Fitting a nanobody to a Halohasta universal stress protein

A lone tyrosine sits on a helix, with glutamates beside it and a strand of valines and leucine nearby. This is the site we are looking at, on a nucleotide-binding universal stress protein of the UspA family from Halohasta.

The target sequence, possibly one domain of the protein, is: MVVLAAISDADTDEQILAEAVKLADAFDDELHVVHVRSYDSLSDTEQDATDKTVKQQTKAIAAAAVEDVDRSVVPVGLIGQPAAEILEYAEEIDTRYLVIGGQKRSPVGKALFGSTTQKVLLGAERPVVTVMG

Our binder is a nanobody, and it starts as: DVQLQESGGGLVQAGGSLRLSCAASGSLSDFTITGWWRQAPGKEREFVARIYDGDIAYLADSVKGRFTISIDSAENTLALQMNRLKPEDTAVYYCFAWDGRRYWGQGTQVTVSS

In silico complex, binder last:
Amino acid sequence: MVVLAAISDADTDEQILAEAVKLADAFDDELHVVHVRSYDSLSDTEQDATDKTVKQQTKAIAAAAVEDVDRSVVPVGLIGQPAAEILEYAEEIDTRYLVIGGQKRSPVGKALFGSTTQKVLLGAERPVVTVMG
Amino acid sequence: DVQLQESGGGLVQAGGSLRLSCAASGSLSDFTITGWWRQAPGKEREFVARIYDGDIAYLADSVKGRFTISIDSAENTLALQMNRLKPEDTAVYYCFAWDGRRYWGQGTQVTVSS
């Protein structure tokens, strides 16, 4: 089975990866790290490139994030609506745990999830581990 | 629309070797996942080996050290080299590709006699 970590090029990526590594090691699972870029986030030059080229550039972002991880990791780059792409990939690889980020909001004391995290939580059919920053 | 076609199946004695090939009508490098799955009679289809983005290969524990998966970019074929075959490797072997949609070949029979 696979532990799938979704990163967003954000402050919490390091904490997400640390927890995902622990889970993958505990279950002797593959570790996949996915980054998704939406079409809205692409530069004019990137929008002119093929989908294959943009996926490879996005994969390179995930690969850089795991550069210091002391185990084998599959970096994955996808393009599309982030939650949808994450959920589709998670089902295809038979994900044991999907590891994503969340944020706490002070002063009200409630956790605040970004729109991608909220959509993943609502749509997931796999156990989700939320790493709060 | 992608077409996948397996070849190289057949009958082999235990301890022998076979090489399966999968030809694709589209570029195999366009798929996030390519690989091989198998189904023995009365069993569910099971994972054998896969390659992520033409780069990183993973093999099922039951075949590690015996099977090797590779892509020949020039020939646009996915290969499964199967060594030290055992009777429990007897199954229909399916080529698989994924790009957001699932593509399966028709399957090729591998039979390992004891």

We number sequentially along each chain, without an antibody numbering scheme. Every structure and outcome here is computed, so the verdicts come from a model and never from an experiment. At each step, we make substitutions in the binder and compare the variant with the working design, the best one so far.

We begin with F96Y in CDR3. The starting design cannot be placed reliably on the target, so F96 has no contacts to describe. The variant's predicted affinity increases, and it becomes the working design. The tyrosine hydrogen-bonds to the target's E92, the helix glutamate three residues along from its Y89. Only a hydroxyl has been added, and it probably helps fix the binder in place by donating to that carboxylate.

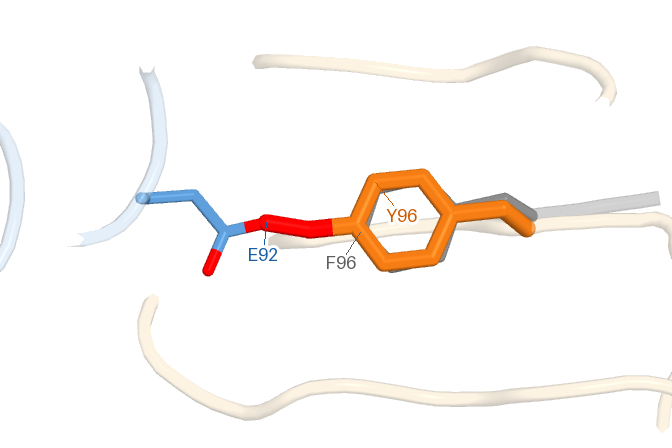
F96Y beside the target's E92, with the old side chain in gray, the new one in orange and target residues in blue. Only one of the repeated predictions is pictured each time, with dashes for its possible hydrogen bonds; a bond that most other predictions lack is treated as absent in the text.

Next comes D53P in CDR2. The aspartate hydrogen-bonds to the target's Q56 and lies against its K59 in a salt bridge. According to the structural model, D53P greatly decreases binding, so we keep the aspartate. The variant has no dependable pose. Proline gives up those polar contacts and also restricts the loop's backbone, and either could contribute.

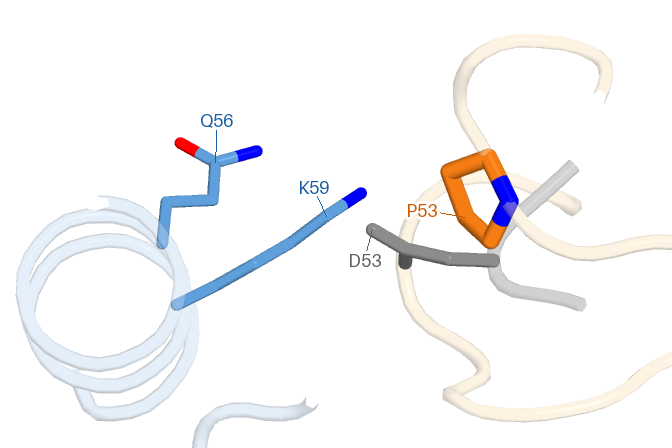
D53P with the target's Q56 and K59.

Now take two CDR2 tyrosines, with Y52N and Y58N. Y52 hydrogen-bonds to the target's E30 and rests on H32 and V74, while Y58 leans on E30 and V74. Versus the working design, this variant is probably the stronger binder, and both substitutions stay. N52 keeps the V74 contact and hydrogen-bonds to the target's Y89, while N58 makes a hydrogen bond to E30. Small amides may fit these strands more comfortably than two rings, though we cannot divide the credit.

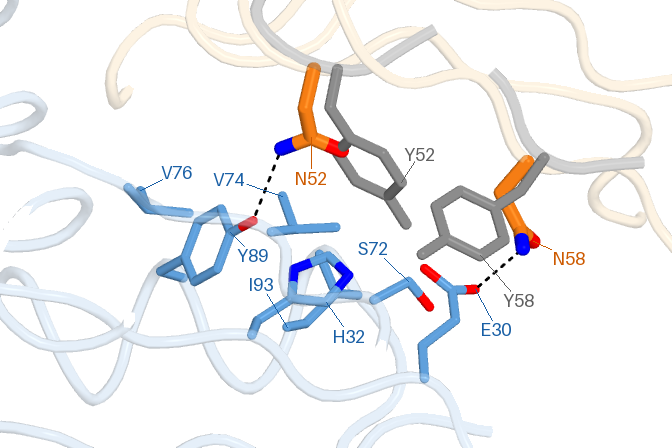
Y52N and Y58N among target residues including E30, H32, V74 and Y89.

The next step pairs S29F in CDR1 with D55E in CDR2. The serine hydrogen-bonds to the target's K52, and the aspartate forms a salt bridge with its K59. The result is likely a better binder, and we carry both forward. F29 only grazes K52, E55 keeps the salt bridge, and the binder's W98 now settles against the target's L78. That hydrophobic contact may help, but the substituted residues' own contacts do not explain the gain.

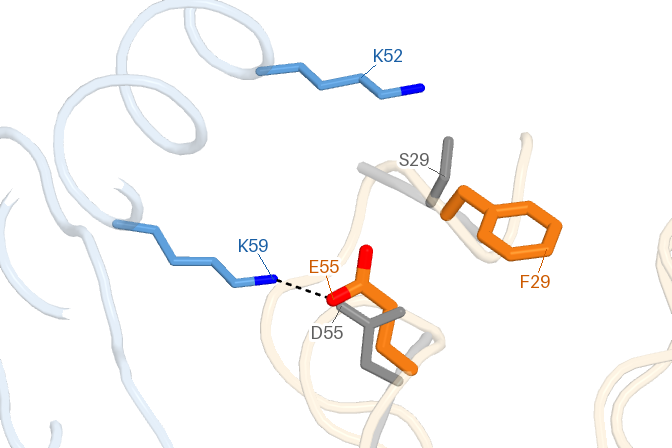
D55E and S29F with the target's K52 and K59.

Then we try E55K and N58Y in CDR2, with Y96F and G100S in CDR3. Going in, E55 pairs with the target's K59, N58 rests on E30, Y96 bonds to E92 and G100 skims E88. Predicted affinity decreases, and the working design stands. Y58 gains a hydrogen bond to the backbone of the target's M1, and S100 gains one to E85. But K55 on the binder now puts a positive charge near K59, and F96 hardly reaches E92. Repulsion and the missing hydroxyl plausibly outweigh the new bonds.

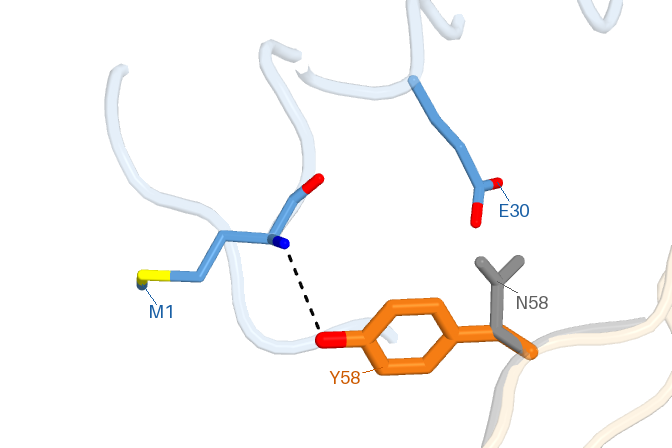
N58Y near the target's M1 and E30, with the old binder laid onto the new pose.

Consider N52T with Y96L. N52 touches the target's V74 and bonds to Y89, and Y96 bonds to E92. The model has this pair decreasing binding, so we set it aside. Threonine keeps the V74 contact without the hydrogen bond, leucine only brushes E92, and the binder's R102 stops lying against that glutamate. Losing two hydrogen bonds to the same helix is a likely cause.

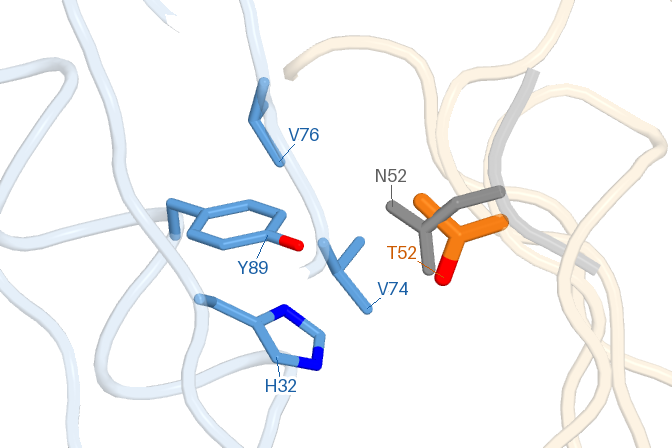
N52T with the target's H32, V74, V76 and Y89.

Y96Q and R102F both sit in CDR3, and both old residues meet the target's E92, the tyrosine through a hydrogen bond and the arginine through close contact and a salt bridge. This variant is probably a far weaker binder than the working design, and we drop it. No convincing pose emerges. Glutamine can donate a hydrogen bond but may lack the reach, and phenylalanine offers a carboxylate no opposite charge.

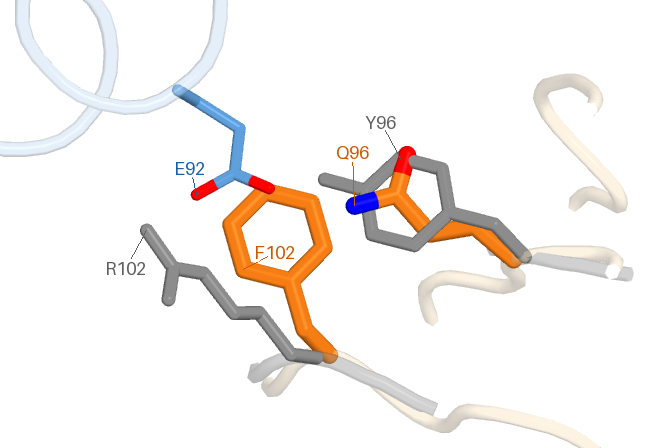
R102F and Y96Q around the target's E92, with the variant laid onto the earlier design's pose.

We turn to D53P together with E55D. Both old residues form salt bridges with the target's K59, and D53 also lies against it. The outcome is likely a poorer binder, so neither is kept. This time a pose survives: P53 scarcely meets K59, while D55 holds its salt bridge and adds contact with the target's V74. Since proline also fared badly alone, it is the likelier culprit.

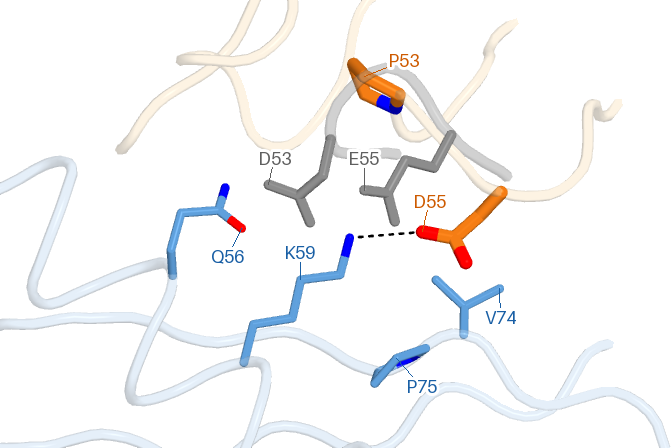
E55D and D53P with the target's Q56, K59, V74 and P75.

Next are I33F in CDR1 and R50L in CDR2. I33 sits against the target's Y89, while R50 forms a salt bridge with E30 and touches I93. Computed affinity decreases sharply, and we discard the pair. The model cannot settle on a placement. A ring at binder position 33 may crowd the helix, and leucine cannot pair with E30, but this step does not separate those effects.

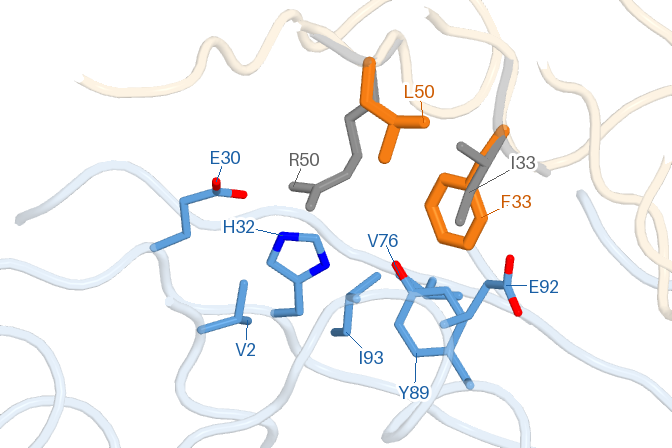
I33F and R50L near target residues including E30, Y89 and I93, with the variant laid onto the earlier design's pose.

Now we combine F29I and I33Y in CDR1 with Y96W and R102Y in CDR3. F29 grazes the target's K52, I33 rests on Y89, and Y96 and R102 both hold E92. In the model, this set greatly decreases binding, and the working design is unchanged. There is no trustworthy pose to inspect. We can only suspect that bulky rings crowd the helix while E92 loses its charged partner.

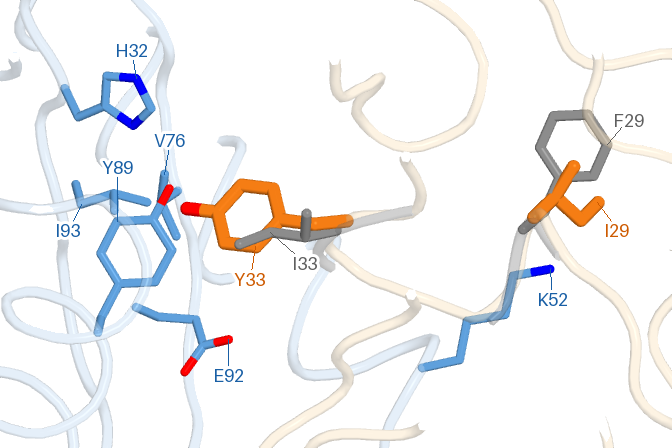
I33Y and F29I near target residues including K52, Y89 and E92, with the variant laid onto the earlier design's pose.

Then come T32I in CDR1 and D53E in CDR2. T32 lightly touches the target's K55, V76, L78 and Y89, and D53 has its salt bridge with K59. Of the two designs, the variant is probably the weaker binder, and we leave it behind. Yet I32 nestles against L78 and Y89, E53 keeps the salt bridge, and the binder's D30 gains contact with the target's K52. These contacts do not account for the loss.

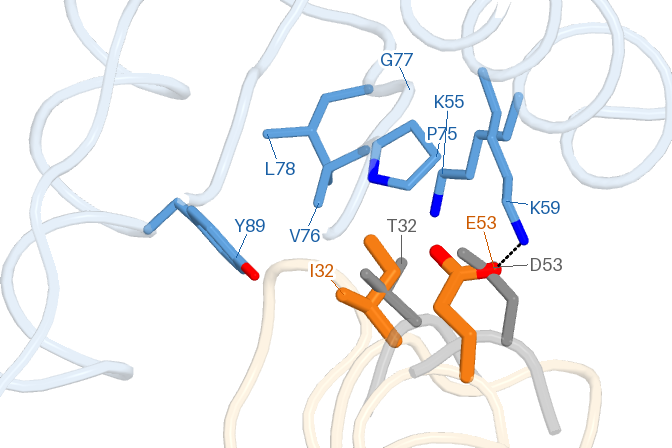
T32I and D53E with target residues including K59, L78 and Y89.

The following step changes CDR2 with R50G, D53S, E55D and I56R. R50 pairs with the target's E30 and touches I93, D53 and E55 both pair with K59, and I56 rests on V74. This is likely a better binder, and all four substitutions enter the working design.

The pose shifts. G50 makes no lasting contact and S53 only brushes K59, but D55 keeps its salt bridge and touches V74. R56 takes over the salt bridge to E30 and hydrogen-bonds to the target's S72, lying against both. Meanwhile the binder's I33 gains contact with E92 and I93, and its framework residue F47 reaches I93. Moving the arginine may let the binder sit closer to the helix while still satisfying E30, though no substitution is tested alone.

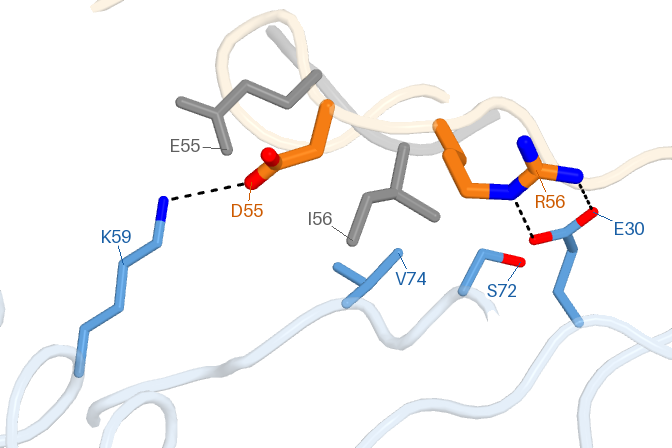
I56R and E55D with the target's E30, K59, S72 and V74, with the old binder laid onto the new pose.

From here we try T32I, R56F, A57V and Y96L, spread over all three CDRs. T32 skims the target's V76, L78 and Y89, R56 holds E30 and S72, A57 just reaches E30, and Y96 bonds to E92. Predicted affinity falls steeply, and we keep none of them. The variant has no reliable placement. Hydrophobic side chains replace the polar partners of two target glutamates, which probably suits neither.

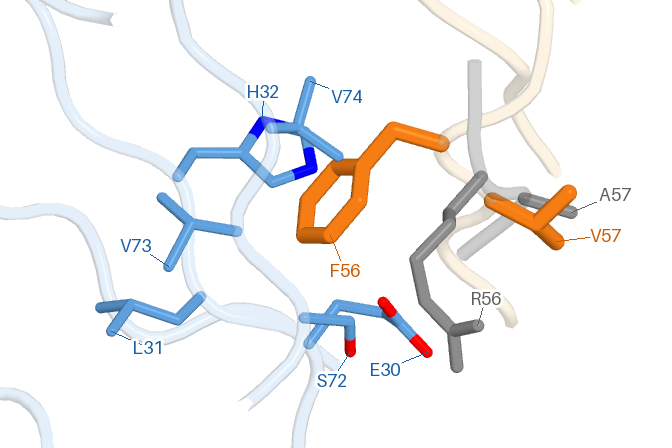
R56F and A57V near target residues including E30, S72 and V74, with the variant laid onto the earlier design's pose.

Take D55W with Y96H. D55 pairs with the target's K59 and touches V74, while Y96 bonds to E92. According to the model, binding decreases greatly, so the working design stays. No clear pose is found. Tryptophan trades the negative charge for bulk, and histidine may be too short to stand in for tyrosine.

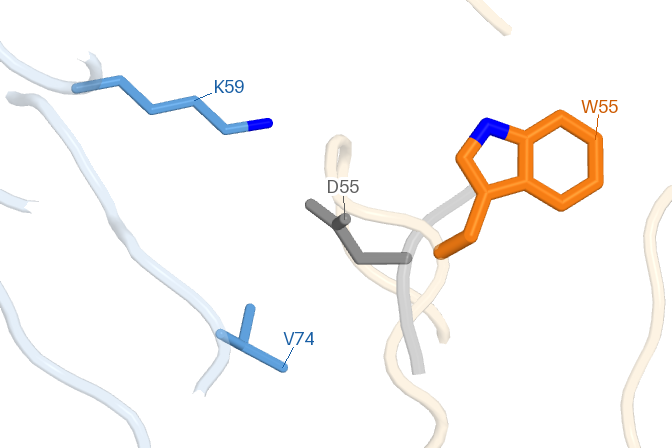
D55W beside the target's K59 and V74, with the variant laid onto the earlier design's pose.

Now consider G50R with Y96F, each restoring a starting residue. G50 has no persistent contact, and Y96 bonds to the target's E92. Against the working design, this is probably a much weaker binder, and it is not adopted. R50 regains its contacts with the target's E30 and I93, and the binder's N58 bonds to E30, but F96 hardly touches E92. The binder's I33 and F47 both lose the target's I93, and F47 loses D94 too. The arginine may displace them, although the missing hydroxyl could also account for much of the drop.

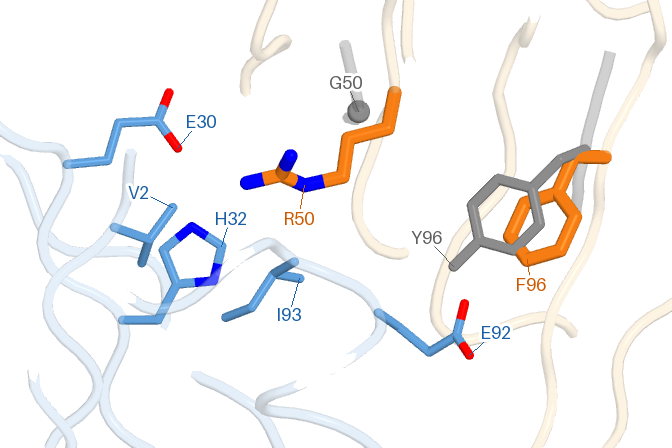
G50R and Y96F with target residues including E30, E92 and I93.

The best design overall is therefore the one reached with R50G, D53S, E55D and I56R, which also carries S29F, Y52N, Y58N and F96Y. It is predicted to bind far better than the start, with moderate confidence in the modelled interface.

Its sequence is: DVQLQESGGGLVQAGGSLRLSCAASGSLFDFTITGWWRQAPGKEREFVAGINSGDRANLADSVKGRFTISIDSAENTLALQMNRLKPEDTAVYYCYAWDGRRYWGQGTQVTVSS

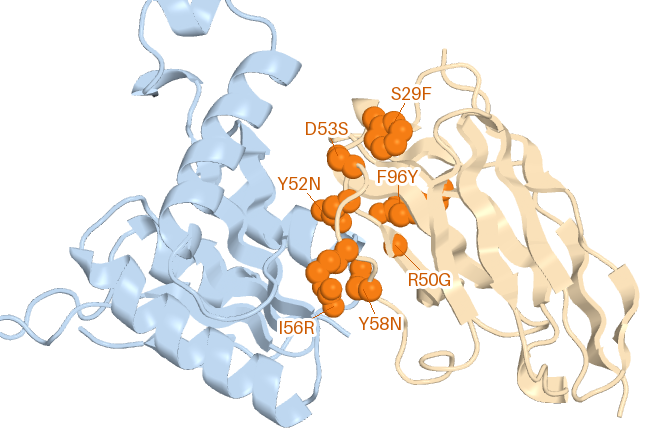
The final complex, with the target in pale blue, the binder in pale orange and side chains that differ from the start as orange spheres.

So what does this target want? The predictions favor surrounding its E92 with a tyrosine at binder position 96 and an arginine at 102. The tyrosine has the clearest support: it helps on its own, and every variant replacing it fares worse, though always alongside other changes. In CDR2, they favor an acid at 55 for the target's K59, an arginine at 56 for its E30 and S72, with glycine at 50, and small amides at 52 and 58 facing its Y89 and E30.

Around these polar contacts, the binder's I33, F47 and W98 cover the target's Y89, I93 and L78. Its D30, D61 and K64 add salt bridges to the target's K52, R96 and D28, although those positions, like 47 and 98, are never varied. The predictions argue against proline at binder position 53 and, more tentatively, against lysine or tryptophan at 55, aromatic rings at 33, and uncharged rings in place of the arginines at 56 and 102.